The target is a DUF1289 domain-containing protein from a Rhodospirillaceae bacterium.

Target sequence: MTTSSEINGALRRVVSPCAGVCVLHTESKLCLGCYRTIAEISHWQNMSATEQHRVMAKIAVRRAEDRCE

Starting antibody Fv, numbered sequentially along each chain: VH: QVQLVQSGGEVKKPGASVKVSCKASGYTFDESLISWVRQAPGQGLEWMGWIIPVLGTTKYAQKVQGRVSMTIDTHTSTANMELRSLRSDDTAVYYCAKSPDGDEDDDPDSKKWVWGQGTTVTVSS VL: DVVMTQSPLSLPVTLGQPASISCRSSQSLRFRRGDNYLSWFQQRPGQSPRRLIYKASNRDSGVPDRFSGSGSGTDFTLKISRVEAEDVGVYYCMQSLGSTYTFGGGTKVEIK

Modelled complex:
């Protein structure tokens, strides 16, 4: 998130990370397509830009953890 | 306290339908996964499916696919499971259950599996 | 489809003695972060199930330390170090690897 999200010194809202198909992992309660929790998906449209960016940072960590196995 | 309270037992004839209700309290109903699990007399636990209340998304076990519908009434925090075209081997205790929320949730009430008390459905001619 | 196989089906034990229950899966339950997505449940007579162990070896809060889980991949074990009368019931393993749950067939623990 290094380009369009910081134009003019203000945080822009994040384009939804949904990849179209949400496959729930029952134990982690994560969608394996977008790596959001159920709560994050449910609240996304009401989050501030700052909150959305915090979730995007969590998503990056979750993806990195899965690549390490 | 987190609690799931189910509707009362039922006796049905083959070919009929049954609907079991599961009323939730004490937690964030919309964001939790609700599963339905059944247990025939003297048999083991059999997962039937789950629903995500806030999304309405379901997943059904193959054995009951096509005969089961899981729905949510958000106004009453109630999950419903309907099983159609009943057969005698559908005789079982039917449980609803909330699984723990994922690793990212800090709420201690969300860290538990919580089961309803069970609903006995008897299918006999 | 993940198949879960438990043994033995019935396990009579003497009070104060150890008990050991086996669970095998048709495919590896190892996934995210190297965790094994296997849980153990206890169902006492006439009661709803309760979870004892998650991710193969972690005890839930309030579960006595005489219960322990071990194993990885496809082979898992639940041990009770000293069986007490309250441990009578049926024990189930359950996989949570992906988008579904599958229970094993159960192991009935009884006092002999």
């Amino acid at each position: 998130m290094t380009t369009s999200s910081e134009i003019n010194g203000a945080l822009r809202r994040v384009v939804s990370p949904c990849a179209g198909v949400c496959v729930l992992h029952t134990e982690s309660k994560l969608c394996l397509g977008c790596y959001r929790t159920i709560a994050e998906i449910s609240h996304w449209q009401n989050m501030s830009a700052t909150e959305q960016h915090r979730v995007m940072a969590k998503i990056a960590v979750r993806r990195a953890e899965d690549r390490c196995e | 306290q987190v609690q799931l309270v189910q509707s009362g037992g039922e006796v049905k004839k083959p070919g009929a339908s049954v609907k079991v209700s599961c009323k939730a309290s004490g937690y964030t109903f919309d964001e939790s996964l609700i599963s339905w699990v059944r247990q025939a007399p003297g048999q083991g636990l059999e997962w039937m499916g789950w629903i995500i209340p806030v999304l309405g998304t379901t997943k059904y076990a193959q054995k009951v696919q096509g005969r089961v519908s899981m729905t949510i009434d958000t106004h009453t925090s109630t999950a419903n499971m309907e099983l159609r075209s009943l057969r005698s081997d559908d005789t079982a205790v039917y449980y609803c259950a909330k699984s723990p929320d994922g690793d990212e949730d800090d709420d201690p009430d969300s860290k538990k599996w919580v089961w309803g008390q069970g609903t006995t459905v008897t299918v006999s001619s | 489809d993940v198949v879960m196989t438990q043994s033995p089906l019935s396990l009579p034990v003497t009070l104060g003695q150890p008990a050991s229950i086996s669970c095998r899966s048709s495919q590896s339950l190892r996934f995210r972060r190297g965790d094994n997505y296997l849980s153990w449940f206890q169902q006492r007579p006439g009661q709803s199930p309760r979870r004892l162990i998650y991710k193969a070896s972690n005890r839930d809060s309030g579960v006595p330390d005489r219960f322990s889980g071990s194993g990885s991949g496809t082979d898992f074990t639940l041990k009770i170090s000293r069986v007490e009368a309250e441990d009578v019931g049926v024990y189930y393993c359950m996989q949570s690897l992906g988008s579904t749950y599958t229970f094993g067939g159960g192991t009935k623990v009884e006092i002999k």

All structures and binding changes here are predicted by computation, not measured.

## Round 1

Problem: VL Arg32 forms a salt bridge with target Asp66, VL Gly34 grazes target Glu69, and the VL Gly98 backbone hydrogen-bonds to target Thr26. What does VL Arg32→Leu + Gly34→Ala + Gly98→Glu do?

Solution: It is predicted to impair binding greatly, leaving no reliable pose. Leucine cannot form the salt bridge, and either glycine's replacement may strain its loop.

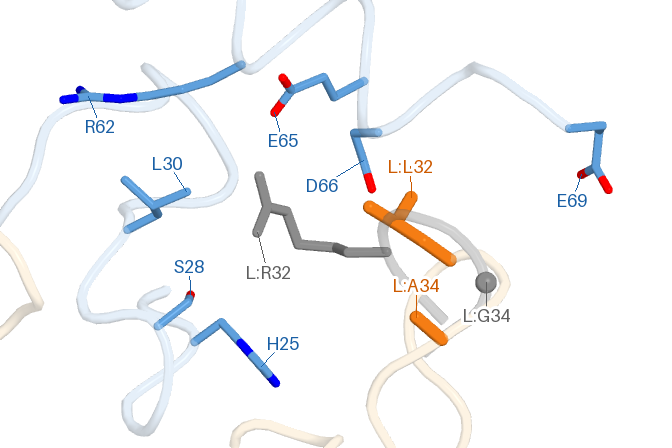
VL Arg32→Leu + Gly34→Ala near target Asp66 and Glu69, with old side chains gray, new ones orange and target residues blue. Throughout, dashed lines are the polar contacts of just the one model drawn; the text follows the consensus of the predictions, so the two can differ.

## Round 2

Problem: VL Tyr37 rests against target His25 and Glu27, while VL Ser99 brushes target Val23, Leu24 and Thr26. How does VL Tyr37→Ala + Ser99→Met fare?

Solution: It scores level with the current lead and is not kept. VL Ala37 retains only target Glu27, while VL Met99 reaches target Val23 and Leu32. The new hydrophobic contact may offset losses, which include VH Ser99's hydrogen bond to target Lys29.

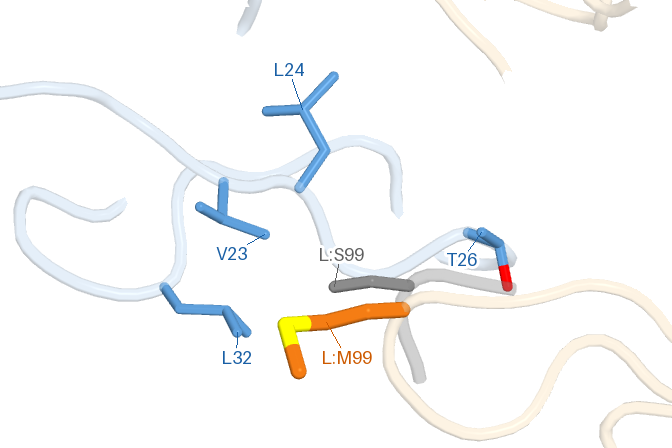
VL Ser99→Met with target Val23 and Leu32.

## Round 3

Problem: The VH Pro100 backbone hydrogen-bonds to target Lys29, and VL Ser96 bonds to target Thr26 and Glu27. What follows from VH Pro100→Ser + VL Ser96→Pro?

Solution: The modelled interaction gets much weaker, and the pose is uncertain. Proline lacks serine's hydroxyl and backbone NH, and moving prolines could reshape both CDR3 loops.

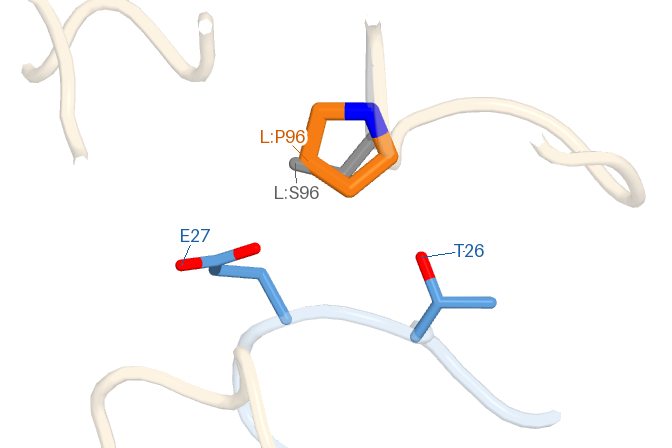
VL Ser96→Pro, overlaid on the current lead's pose, with target Thr26 and Glu27.

## Round 4

Problem: VH Leu33 contacts target Leu24 and Lys29, and VL Tyr101 lies against target Thr26. What is the effect of VH Leu33→Tyr + VL Tyr101→Phe?

Solution: The predicted effect is negative, with no dependable structure. A ring may crowd VH 33, or the hydroxyl removed from VL 101 may matter.

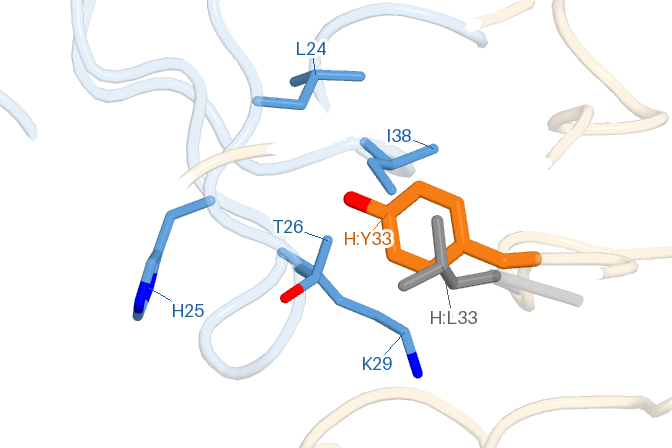
VH Leu33→Tyr with target Leu24 and Lys29.

## Round 5

Problem: VL Tyr37 touches target His25 and Glu27, and VL Gly98 bonds through its backbone to target Thr26. What happens with VL Tyr37→Phe + Gly98→Ser?

Solution: The pair is computed to be highly unfavorable, and its placement is unclear. Since VL 37 tolerated alanine, suspicion falls on VL 98, where any side chain may disturb the close backbone approach.

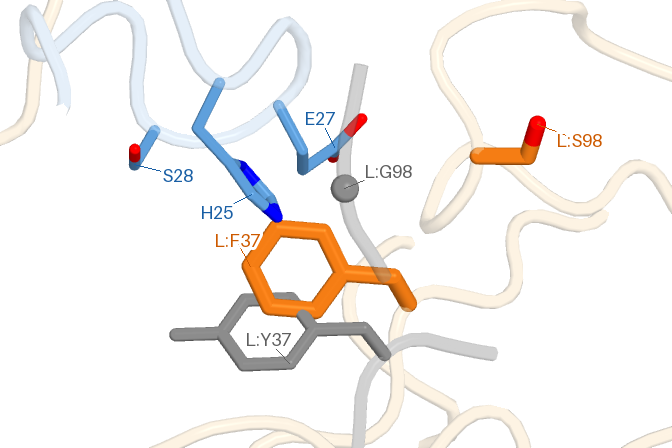
VL Tyr37→Phe + Gly98→Ser, with target His25 and Glu27.

## Round 6

Problem: VH Asp101 grazes target Lys29, and VL Ser99 lightly touches target Val23, Leu24 and Thr26. How does VH Asp101→Glu + VL Ser99→Lys compare?

Solution: It scores below the current lead, without a trustworthy pose. Lysine's charge may suit this partly hydrophobic patch poorly, but such slight contacts explain little.

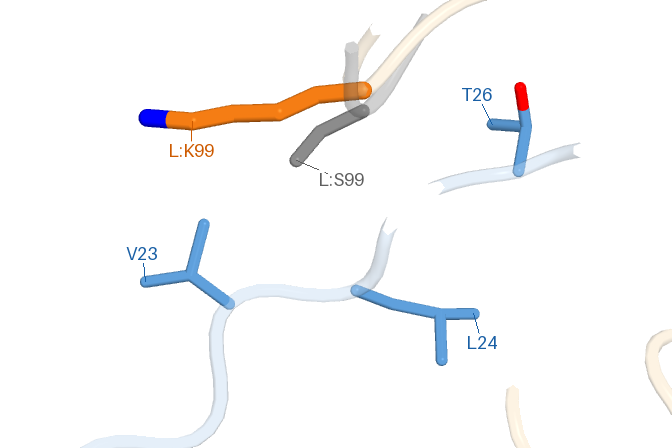
VL Ser99→Lys with target Val23, Leu24 and Thr26.

## Round 7

Problem: VL Arg33 forms a salt bridge with target Glu65, while VL Ser99 sits loosely by target Val23. What does VL Arg33→Gly + Ser99→Asp bring?

Solution: Binding is predicted to be severely impaired, and no clear pose emerges. Losing a positive charge facing the target's acidic end is a plausible cause, though the changes are not separated.

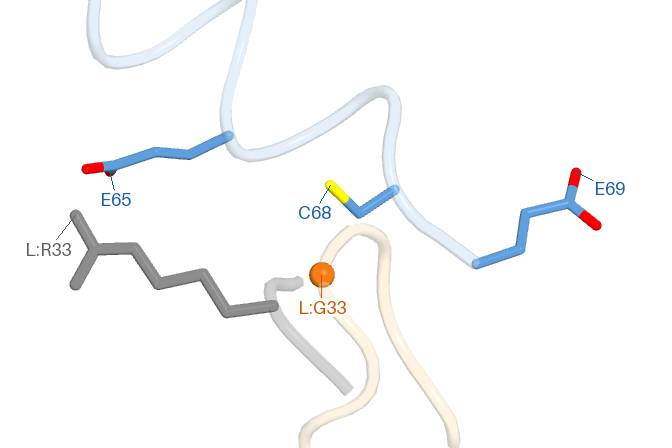
VL Arg33→Gly with target Glu65 and Glu69.

## Round 8

Problem: VL Gly34 skims target Glu69, and VL Gly98 makes backbone bonds to target Thr26. What comes of VL Gly34→Lys + Gly98→Glu?

Solution: The predicted effect is strongly negative, with the pose unresolved. Lysine might complement the acidic neighbor, but both positions may need glycine's small size and backbone freedom.

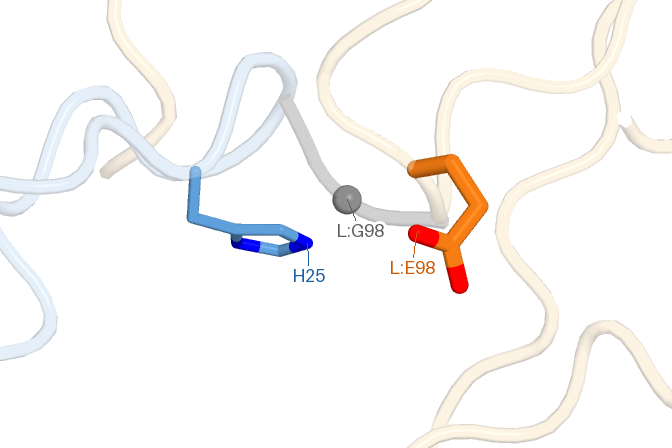
VL Gly98→Glu, overlaid on the current lead's pose, with target His25.

## Round 9

Problem: VH Gly102 brushes target Glu27, Ser28 and Lys29, and VL Gly34 grazes target Glu69. Where does VH Gly102→Asp + VL Gly34→Leu land?

Solution: It scores far below the current lead and cannot be placed reliably. Aspartate may be repelled by target Glu27, and VL 34 may lack room for leucine.

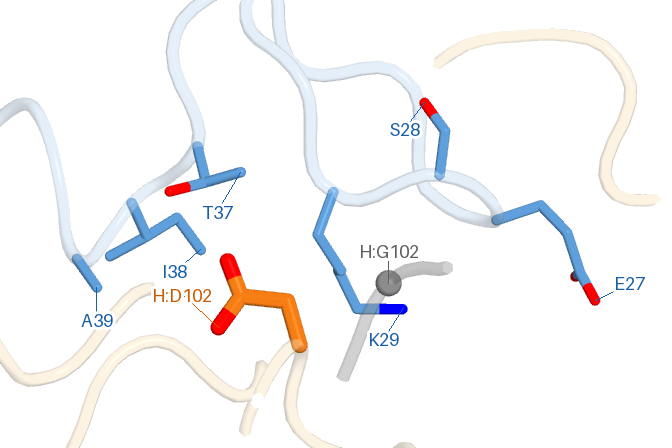
VH Gly102→Asp, overlaid on the current lead's pose, with target Glu27 and Lys29.

## Round 10

Problem: VH Leu33 lies against target Leu24 and Lys29, and VL Tyr37 against target His25 and Glu27. What does VH Leu33→Val + VL Tyr37→Glu do?

Solution: The pair is predicted to improve binding and becomes the current lead. VH Val33 keeps both contacts with less bulk, and VL Glu37 hydrogen-bonds to target His25, although VH Ser99 loses its bond to target Lys29. A more comfortable fit or the new bond could be responsible.

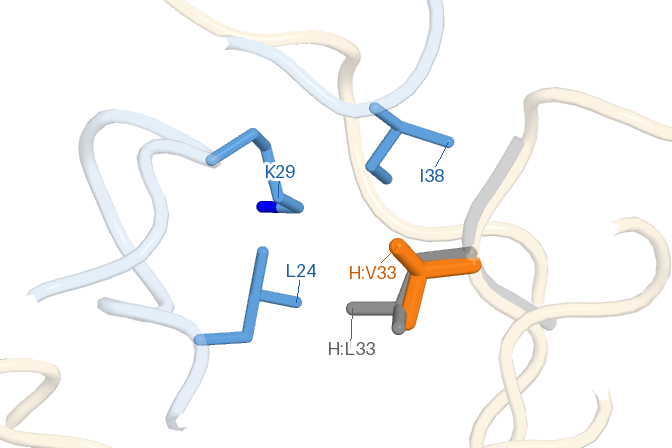
VH Leu33→Val with target Leu24 and Lys29.

## Round 11

Problem: VL Arg32 now touches target His25 and forms salt bridges with target Glu65 and Asp66. VL Tyr101 contacts target Thr26. How does VL Arg32→Lys + Tyr101→Trp fare?

Solution: The modelled interaction gets far weaker, with no settled pose. Lysine keeps the charge but lacks arginine's broad hydrogen-bonding group, and tryptophan may be too large.

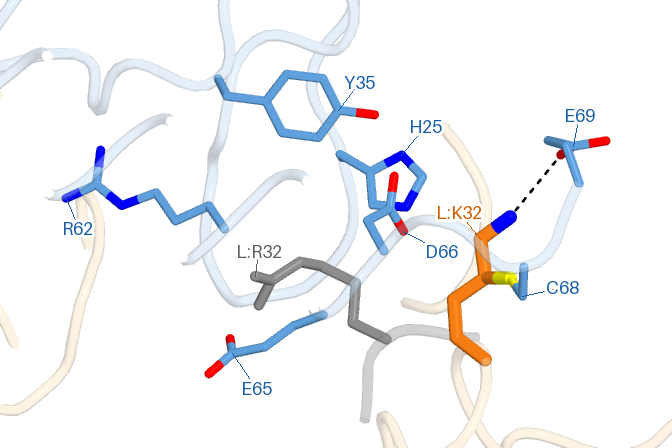
VL Arg32→Lys with target His25, Glu65 and Asp66.

## Round 12

Problem: VH Gly102 lightly touches target Glu27, Ser28 and Lys29, and VL Tyr101 rests on target Thr26. What follows from VH Gly102→Asp + VL Tyr101→His?

Solution: This is computed to be very unfavorable, and the pose is doubtful. Both variants with VH Asp102 do badly, hinting at a charge mismatch, but histidine also cannot match tyrosine's reach.

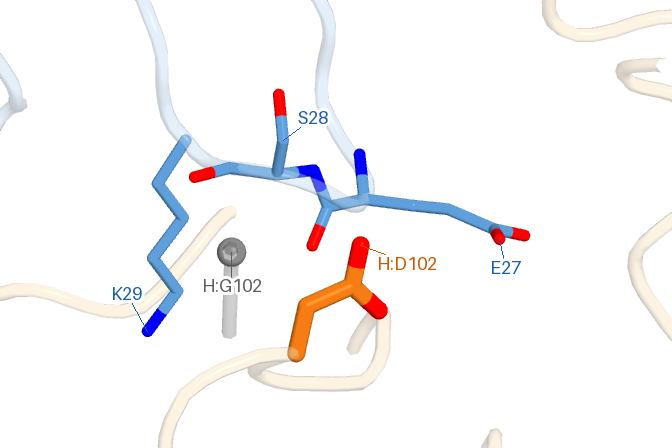
VH Gly102→Asp with target Glu27, Ser28 and Lys29.

## Round 13

Problem: VH Ile52 nestles against target Leu24 and Ile38, while VL Arg32 pairs with target Glu65 and Asp66. What is the effect of VH Ile52→Phe + VL Arg32→Pro?

Solution: The predicted effect is sharply negative, with no convincing pose. Proline forfeits the salt bridges and restricts CDR-L1, while phenylalanine may overfill the hydrophobic contact.

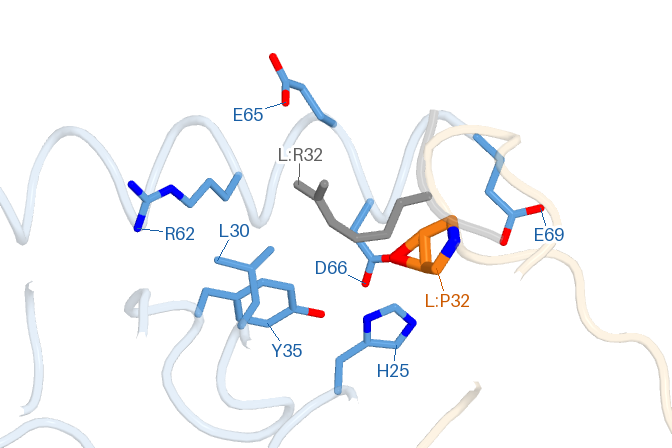
VL Arg32→Pro with target Glu65 and Asp66.

## Round 14

Problem: VH Gly102 skims target Glu27, Ser28 and Lys29, and VL Ser99 skims target Val23, Leu24 and Thr26. What happens with VH Gly102→Tyr + VL Ser99→Asp?

Solution: The modelled interaction gets stronger, and both changes join the current lead. VH Tyr102 lies against target Leu30, Thr37 and Arg62, hydrogen-bonding to the last. VL Asp99 contacts target Val23, and VH Ser99 regains its bond to target Lys29. The ring probably covers unused surface, though neither change is tested alone. Aspartate's acceptance here suggests that losing VL Arg33 drove round 7.

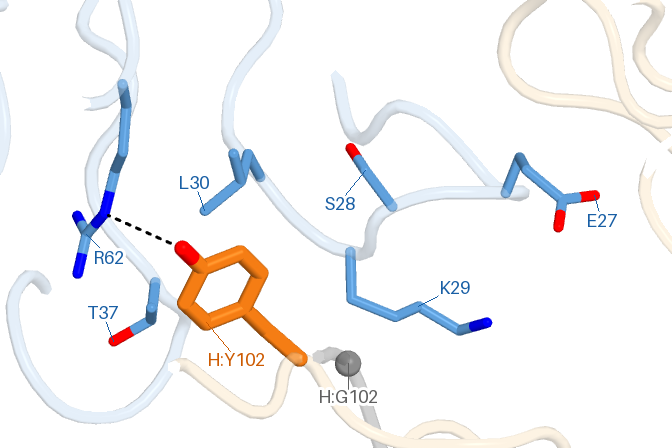
VH Gly102→Tyr with target Leu30, Thr37 and Arg62.

## Round 15

Problem: VH Ile52 contacts target Leu24 and Ile38. VL Tyr101 now hydrogen-bonds to target Lys29 and the backbone of target Thr26. What does VH Ile52→Tyr + VL Tyr101→Trp bring?

Solution: It scores far below the current lead, with an uncertain pose. Tryptophan lacks the hydroxyl that likely makes those bonds, as does every replacement tried there. A ring may also be too bulky at VH 52.

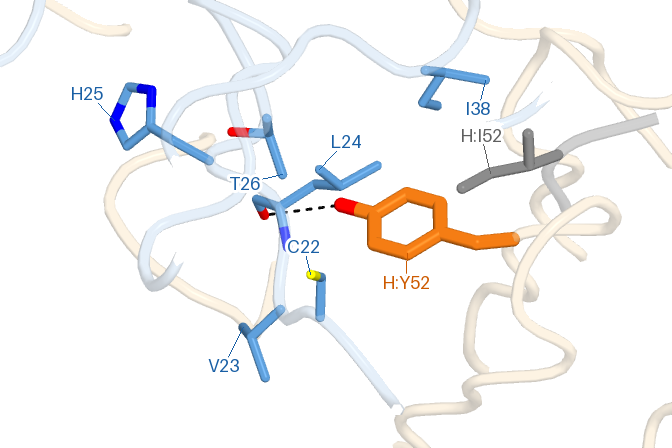
VH Ile52→Tyr with target Leu24 and Ile38.

## Round 16

Problem: VH Ser99 hydrogen-bonds to target Lys29, and VH Tyr102 engages target Leu30, Thr37 and Arg62. How does VH Ser99→Gly + Tyr102→Trp compare?

Solution: It is predicted to impair binding heavily, and no firm pose results. The serine's bond was dispensable earlier, so a poorly fitting tryptophan or a loosened CDR-H3 seems a likelier cause.

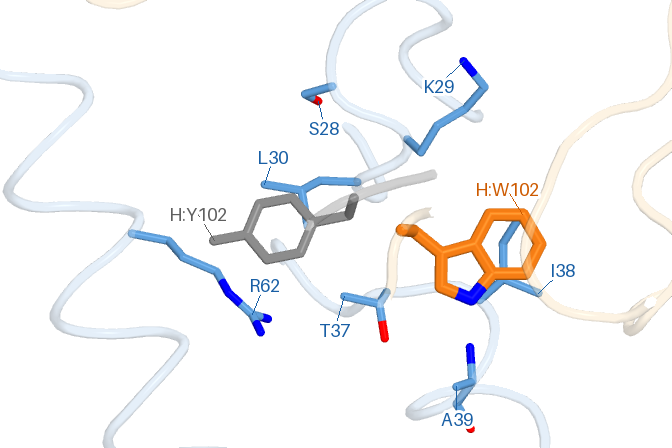
VH Tyr102→Trp, overlaid on the current lead's pose, with target Leu30, Thr37 and Arg62.

## Round 17

Problem: VH Ser99 bonds to target Lys29, and VL Arg33 now forms a salt bridge with target Asp66. What comes of VH Ser99→Asp + VL Arg33→Asn?

Solution: The pair is computed to be strongly unfavorable, leaving the pose in doubt. Aspartate could in principle pair with the lysine, but asparagine, like glycine earlier, removes a charge that probably helps hold the target's acidic end.

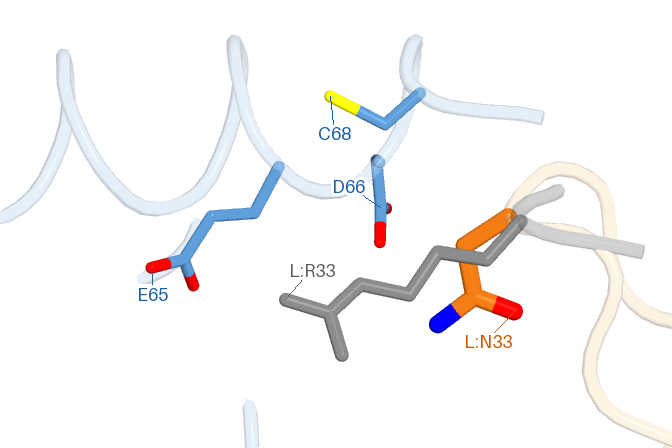
VL Arg33→Asn, overlaid on the current lead's pose, with target Glu65 and Asp66.

## Round 18

Problem: VL Glu37 hydrogen-bonds to target His25 but sits near the like-charged target Glu27. VL Asp35 and Asp60 make no lasting target contact. What does VL Asp35→Tyr + Glu37→Tyr + Asp60→Leu do?

Solution: The predicted effect is positive, and all three changes are kept. The restored VL Tyr37 rests against target His25 and Glu27, while VL Tyr35 and Leu60 make no steady contact. Framework VL Arg51 gains a salt bridge with target Glu27, although VH Tyr102 and Glu104 lose their bonds to target Arg62. Removing three negative charges plausibly eases repulsion from target Glu27.

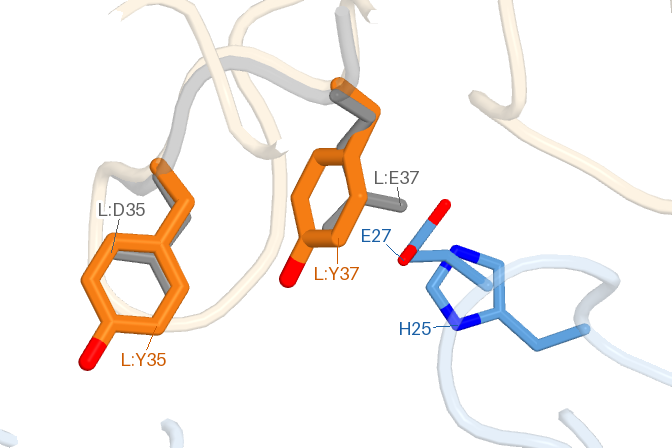
VL Glu37→Tyr + Asp35→Tyr, with target His25 and Glu27.

## The final design

Round 18 gives the best design, which scores far above the start in predicted binding and has a confidently modelled interface. It carries VH Leu33→Val + Gly102→Tyr and VL Asp35→Tyr + Asp60→Leu + Ser99→Asp.

Final sequences: VH: QVQLVQSGGEVKKPGASVKVSCKASGYTFDESVISWVRQAPGQGLEWMGWIIPVLGTTKYAQKVQGRVSMTIDTHTSTANMELRSLRSDDTAVYYCAKSPDYDEDDDPDSKKWVWGQGTTVTVSS VL: DVVMTQSPLSLPVTLGQPASISCRSSQSLRFRRGYNYLSWFQQRPGQSPRRLIYKASNRLSGVPDRFSGSGSGTDFTLKISRVEAEDVGVYYCMQSLGDTYTFGGGTKVEIK

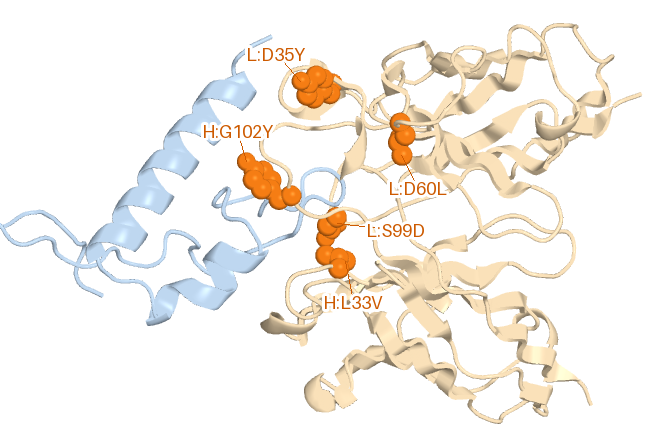
The final complex, with the target pale blue, the binder pale orange and side chains that differ from the start as orange spheres.

## What this target wants

Because changes came in groups, each position's preference is an inference. Around the target loop from His25 to Lys29, the predictions favor close hydrogen bonding by VL Ser96, Gly98 and Tyr101 and by the VH Pro100 backbone. Target Glu27 appears best served by VL Arg51 and a neutral VL Tyr37, with little negative charge nearby.

At the target's acidic end, Glu65 to Glu69, they favor arginines at VL 32 and 33, with glycine retained at VL 34. Near target Leu24, Lys29 and Ile38, they favor compact aliphatic side chains, as in VH Val33 and Ile52. Target Leu30 and Thr37 offer room for tyrosine at VH 102, and VL 99 accepts methionine or aspartate beside target Val23.

The predictions argue against side chains at VL 34 or 98, proline at VL 96, rings at VH 33 or 52, aspartate or tryptophan at VH 102, and replacing VH Ser99 or VL Arg32, Arg33 or Tyr101.